An antibody Fv against an HMA domain protein

A tyrosine sits on a strand near the start of our target, among methionines, a leucine and a spread of acidic side chains. The target is a heavy-metal-associated (HMA) domain-containing protein from Mycoplasmatota, and the binder is an antibody Fv. Every structure and outcome here is a model's prediction, plausible but unverified by experiment.

Target sequence: MPVMYVSLKGLMHCTSCMTTIENALYSAGATHFDYDLGNKMGKIVFDDKNTNEIKLVDAVKHLGYDLDVLEMDEETE

Starting heavy and light chains: VH: QVQLVQSGAEVKKPGSSVKVSCKASGYTFTDHAMHWVRQAPGQGLEWIGYIDLKYGVIEYNQNFKDKATITADESTNTAYMELSSLRSEDTAFYFCARHSVIGLYWGQGTTVTVSS VL: DIQLTQSPSSLSASVGDRVTMSCKSSQSLLDDDKGMNKLAWYQQKPGKAPKLLIYWASRLQSGVPSRFSGSGSGTDFTLTISSLQPEDIATYYCHQNDLRSTFGGGTKLEIK

Co-folded model of the target and the binder:
Amino acid sequence: MPVMYVSLKGLMHCTSCMTTIENALYSAGATHFDYDLGNKMGKIVFDDKNTNEIKLVDAVKHLGYDLDVLEMDEETE
Amino acid sequence: QVQLVQSGAEVKKPGSSVKVSCKASGYTFTDHAMHWVRQAPGQGLEWIGYIDLKYGVIEYNQNFKDKATITADESTNTAYMELSSLRSEDTAFYFCARHSVIGLYWGQGTTVTVSS
Amino acid sequence: DIQLTQSPSSLSASVGDRVTMSCKSSQSLLDDDKGMNKLAWYQQKPGKAPKLLIYWASRLQSGVPSRFSGSGSGTDFTLTISSLQPEDIATYYCHQNDLRSTFGGGTKLEIK
């Protein structure tokens, strides 16, 4: 499964926006979102048959938030 | 899925050289640096160096600059490490390990034994 | 270069015990630009490659039992096993995950 690692540094202390971002990511086709504002990190898993990096980043950008993509990688299901 | 498959065990005489291979699959080979790490029997992990093909960079631990040569072949998705002028203290497990922002993904290791 | 010091060098505990071990860095591992600590923990069993347990100091890798946890920031880091299991016999290494990488000396964990 493709995985997208993101920095959440610009979203520190924004608990309510994380729920909105999470919902947008799942609606855009993410299958898993693991995040922690204290560690300023996010991990987004998705199926590349259903969505991609660009669609996921754009879904969050349409809410007015920018995800800082650190790395694209692969993870065993 | 990410896989690193290393060449088989080697038994070498002092003064000779050895080239260990690491064939990568399950990712875009040039997008992630490849590290080499040594572990002498019963000892800890010692970083040797890395190759980063995306930026054309090779860096070494100072202790290995005159011992190890790291290369890669993009056409076969294979990284190599050559050890020269082998001595008995070069007897160790040698790992390739692919870099990620979260850490390393390891090959299975290659035993190099140097004995007369 | 960054030096990592692990303590204790060896540790013996009983099944079910809470186990902690330390990793101290000579320089801060906090990436000021991206906000994460560039520290990972690995488990290594004899004759096997290391296995990633914890990344960014505190994040549990997929497939790793939840009894493992990491804490700390900057220069002082801790790996904790909340209830030791027989399969946790291994040597544990901390790793600073710059391209010029550094490993701690390891903590060997044994069961009484």

Numbering runs sequentially along each chain. Binder residues are labelled heavy or light, and unlabelled residues belong to the target.

That tyrosine is Y5. At the outset, heavy V101 and I102 in CDR-H3 and light W56 in CDR-L2 rest against it. Around them, salt bridges join heavy R98 to D73, light K34 to D68, and light R59 to D34 and D36. We compare each design with the reference, the top design so far, beginning with this starting Fv.

Design 1. Heavy S100T with light Y55L is predicted to impair binding severely. In the reference, heavy S100 hydrogen-bonds to E71, and framework residue light Y55 grazes Y5, D34, M41 and K43. Threonine keeps the hydroxyl but adds a branch, while leucine gives up the aromatic ring. The model cannot place this Fv reliably, so we have no new contacts to examine and cannot say which mutation is responsible.

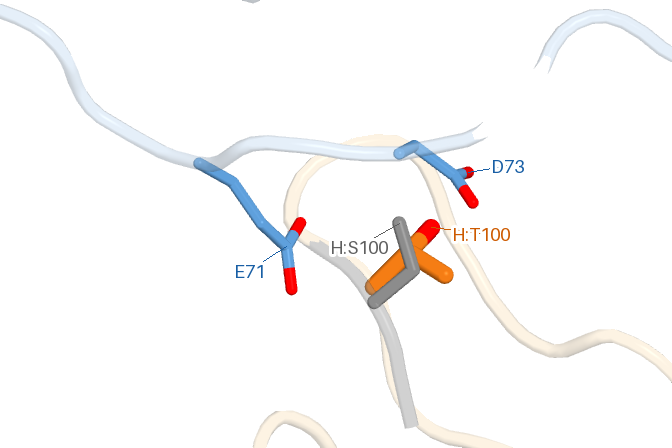
Heavy S100T beside E71 and D73, with the old side chain in gray, the new one in orange and target residues in blue. Here and below, any dashes link polar atoms that lie close in one sampled model; the text counts only contacts that most of the models share.

Design 2. With light G35Q, Y55N and S62L, computed binding goes down. The new glutamine in CDR-L1 lies against K9 and K40, which glycine only brushed. However, light N55 and L62 find no stable partner, so the serine's hydrogen bonds to K43 and E75 go unreplaced. Light W56 gains N39 but leaves Y5, and light K34 loses its backbone hydrogen bond to S7. These losses may outweigh the added loop contacts.

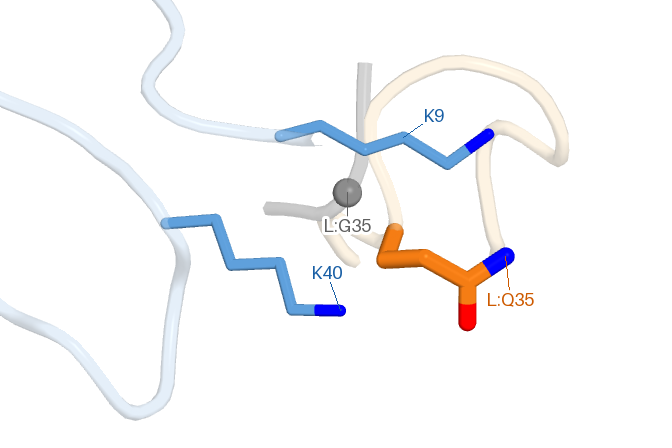
Light G35Q with target residues K9 and K40.

Design 3. Heavy G26Y and V101K, together with light R59H, are predicted to destabilize the complex greatly. No dependable pose emerges. Heavy V101 had packed against Y5 and E71, and lysine may bring a charge into a spot better suited to hydrocarbon. Histidine, shorter and mostly neutral, is unlikely to reproduce the salt bridges of light R59. Heavy G26 had only skimmed E74.

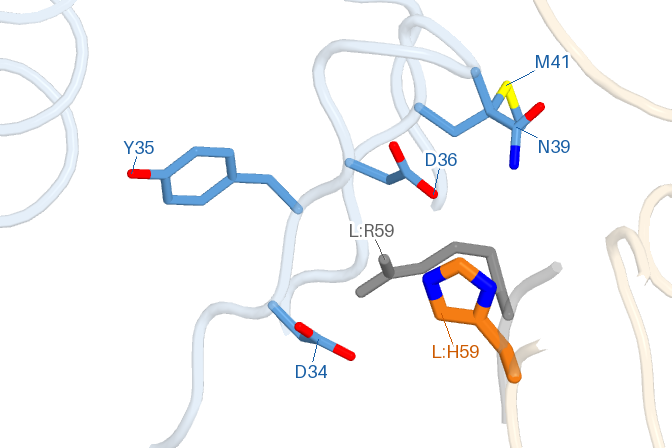
Light R59H among D34, Y35, D36, N39 and M41.

Design 4. The pairing of heavy S100F and light D33E is predicted to be strongly deleterious. Phenylalanine cannot make the serine's hydrogen bond to E71, while the light mutation lengthens an acid that scarcely reaches K9. The binding mode is uncertain. Both replacements of heavy S100 are larger than serine, so space may be tight there, though neither is tested alone.

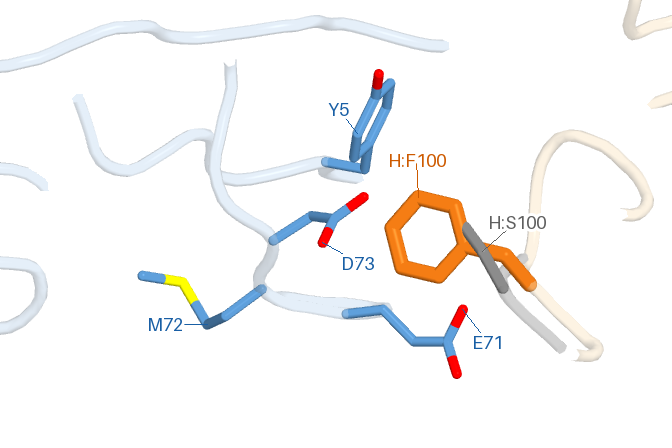
Heavy S100F with Y5, E71, M72 and D73.

Design 5. For heavy R98H and Y105N, computed binding falls steeply. Arginine supplied a long, positively charged partner for D73, and the tyrosine sat at the fringe of Y5, D73 and E74. With no trustworthy structure, we can only suspect the loss of the salt bridge or a change in how CDR-H3 is supported.

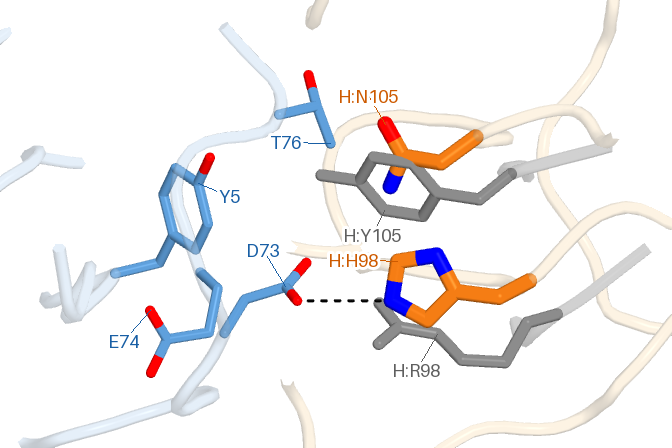
Heavy R98H and Y105N near Y5, D73, E74 and T76.

Design 6. Heavy G26L with light S62L is predicted to improve binding, and this becomes the reference. Light position 62 trades hydrogen bonds to K43 and E75 for packing against E75 and E77, whose side chains offer nonpolar stems. Heavy L26 in CDR-H1 remains as marginal to E74 as glycine was. The same light mutation found no partner in design 2, so its value may depend on its surroundings.

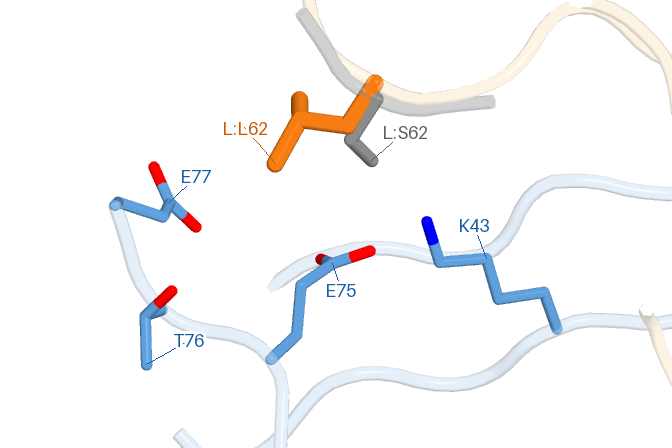
Light S62L alongside K43, E75, T76 and E77.

Design 7. Light D32S and R59S are together predicted to be neutral, and the reference stands. Light position 32 keeps its hydrogen bond to K9, which runs through backbone and so need not depend on the side chain. Light S59 gives up the salt bridges to D34 and D36 and hydrogen-bonds to N39 instead. Those charge pairs appear dispensable here, perhaps because water competes for them.

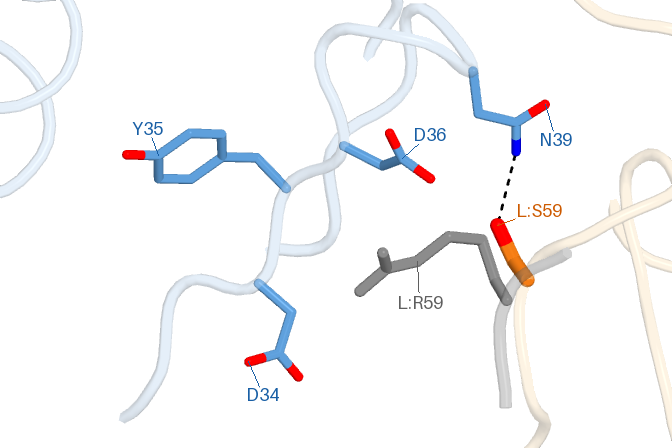
Light R59S with D34, Y35, D36 and N39.

Design 8. Combining heavy I102Q with light R59H and L62I is predicted to impair binding greatly. Heavy Q102 still lies against Y5 and adds a hydrogen bond to it. Light H59 replaces salt bridges with hydrogen bonds to the same aspartates, and light I62 loses hold of E75 and E77. New contacts also link heavy H32 to M72, and light M36 and N37 to N39. The contacts do not readily explain so large a drop, though placing a polar amide against Y5 may be costly.

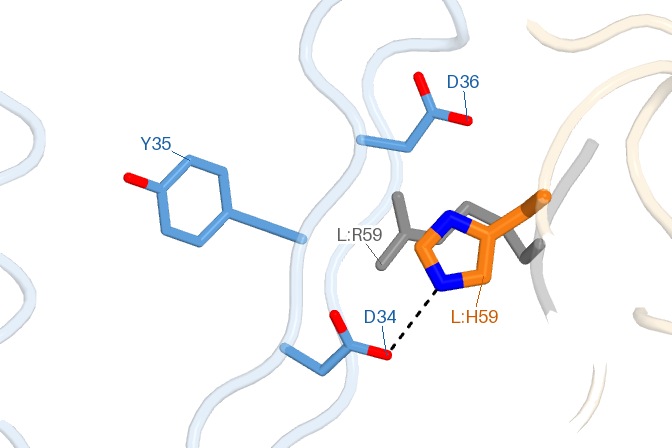
Light R59H beside D34, Y35 and D36.

Design 9. Heavy L26F plus I102L is predicted to be beneficial, and we carry both forward. Heavy F26 still hardly meets E74, and heavy L102 packs against Y5 as isoleucine did. Elsewhere, heavy H32 gains a hydrogen bond to the M72 backbone, and light M36 settles against N39 with a backbone-to-backbone hydrogen bond. Light S58 loses N39, light R59 loses its D36 salt bridge, and light L62 leaves E75. Leucine's different branching may let the Fv seat more comfortably, but the two mutations are not separated.

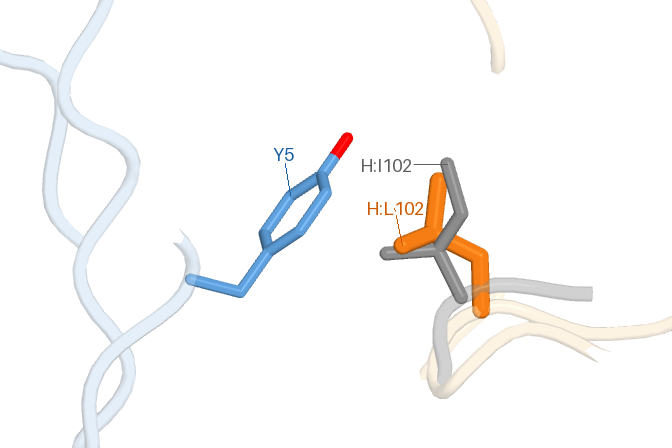
Heavy I102L next to Y5.

Design 10. Light W56Y and L62V send computed binding sharply down. In the reference, the tryptophan spans Y5, N39 and M41 and makes a backbone hydrogen bond with N39, whereas light L62 has no persistent contact. The variant has no convincing pose. A single ring may be too small to cover the surface that the indole covers.

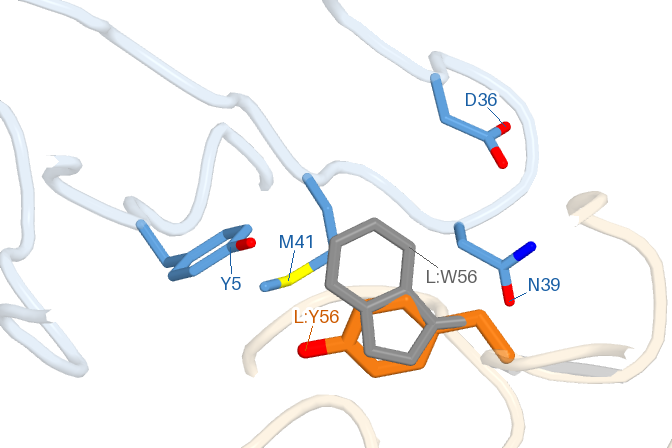
Light W56Y laid onto the reference pose, with Y5, D36, N39 and M41.

Design 11. Heavy H99D with V101R is predicted to be highly deleterious. Aspartate puts a negative charge where histidine just reached E71, and arginine replaces the valine that packs against Y5 and E71. The model settles on no clear arrangement. As with lysine in design 3, a long cation may fit poorly at heavy position 101, even with a glutamate nearby.

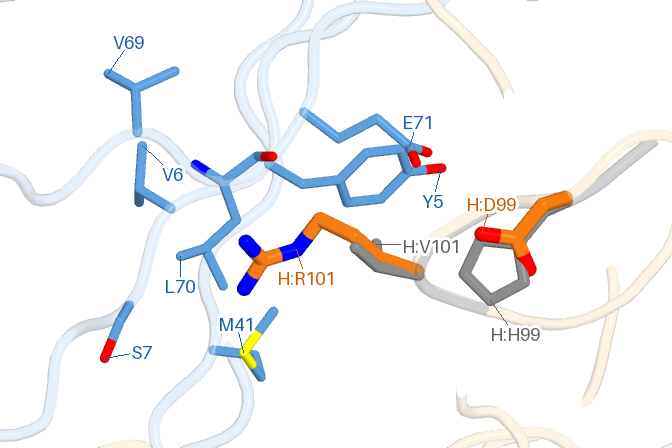
Heavy H99D and V101R laid onto the reference pose, with Y5, S7, M41, L70 and E71.

Design 12. Light K34Q, M36T and W56F are predicted to destabilize the complex severely. Glutamine removes the charge that paired with D68, threonine shortens a side chain lying on N39 and M41, and phenylalanine shrinks the ring over Y5 and M41. The docking is unreliable, and any of the three could contribute, although this is again consistent with a preference for tryptophan.

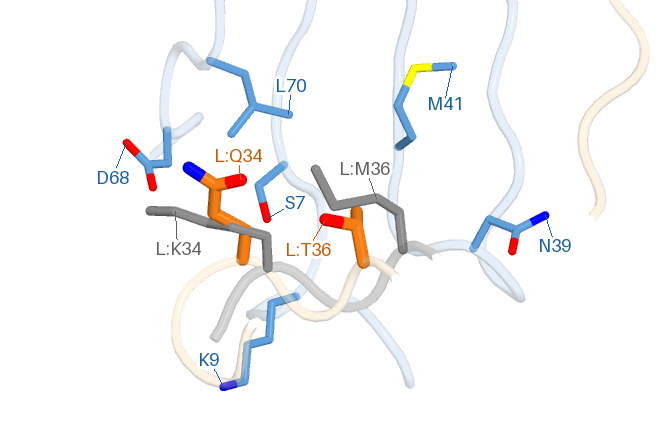
Light K34Q and M36T with S7, K9, N39, M41, D68 and L70.

Design 13. With heavy R98Q and light G35N, computed binding drops a long way. Neutral glutamine cannot form the salt bridge to D73, and asparagine adds bulk where glycine passes close to K9, G38, N39 and K40. No credible pose is available. This design and design 5 both remove heavy R98, which suggests that it matters without isolating it.

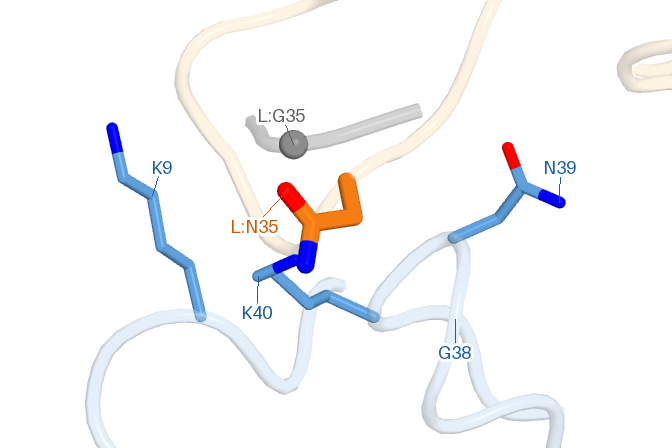
Light G35N laid onto the reference pose, near K9, G38, N39 and K40.

Design 14. Heavy F26L and V101I with light M36Y are predicted to stabilize the complex, giving a new reference. With one more carbon, heavy I101 reaches M41 and L70 while keeping Y5 and the backbone hydrogen bond to E71. Light Y36 lies against N39 and M41, without the backbone bond that methionine had. Heavy L26 stays peripheral, and light L62 returns to E75. Hydrogen bonds from heavy S100 to E71, light D32 to K9 and light K34 to S7 disappear, so fuller nonpolar packing seems to more than repay them.

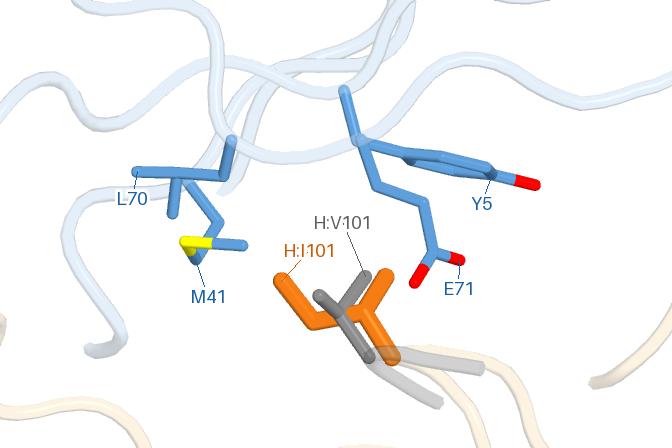
Heavy V101I among Y5, M41, L70 and E71.

Design 15. Reverting heavy I101V, light Y36M and light L62S is predicted to impair binding, so the reference is kept. Valine no longer reaches M41 or L70, methionine still covers N39 and M41, and serine lets go of E75. The hydrogen bonds to E71, K9 and S7 return, yet apparently do not make up for the lost packing.

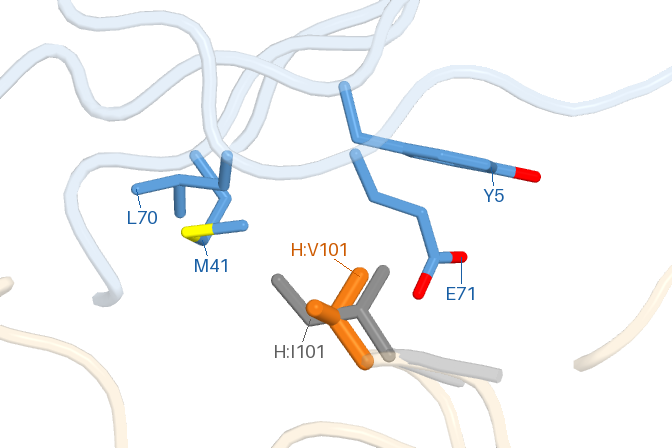
Heavy I101V with Y5, M41, L70 and E71.

Design 14 is therefore the best overall, with predicted binding far above the start and a confidently modelled interface. It carries heavy G26L, V101I and I102L, and light M36Y and S62L.

Final heavy and light chains: VH: QVQLVQSGAEVKKPGSSVKVSCKASLYTFTDHAMHWVRQAPGQGLEWIGYIDLKYGVIEYNQNFKDKATITADESTNTAYMELSSLRSEDTAFYFCARHSILGLYWGQGTTVTVSS VL: DIQLTQSPSSLSASVGDRVTMSCKSSQSLLDDDKGYNKLAWYQQKPGKAPKLLIYWASRLQLGVPSRFSGSGSGTDFTLTISSLQPEDIATYYCHQNDLRSTFGGGTKLEIK

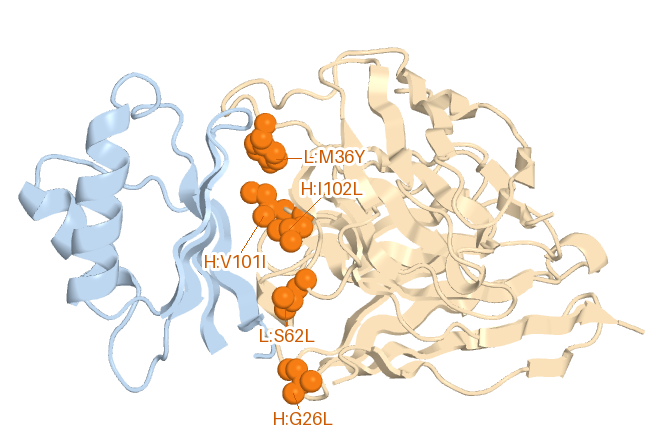
The whole final complex, with the target in pale blue, the binder in pale orange and side chains that differ from the start as orange spheres.

What does this target want? The predictions favor nonpolar cover over Y5, M41 and L70, with isoleucine at heavy 101, leucine at heavy 102 and tryptophan at light 56. Tyrosine at light 36 extends that cover to N39. At the rim, they favor keeping heavy R98 opposite D73 and, more tentatively, light K34 opposite D68 and leucine at light 62 beside E75. Light 59 can be arginine or, at least alongside light D32S, serine.

They disfavor designs with charged or polar side chains at heavy 101 and 102, a smaller ring at light 56, added bulk at heavy 100 or light 35, or histidine at light 59. Since mutations always come in groups, each of these preferences is an inference. Overall, the predictions favor a closer fit around Y5, even at the cost of some surrounding hydrogen bonds.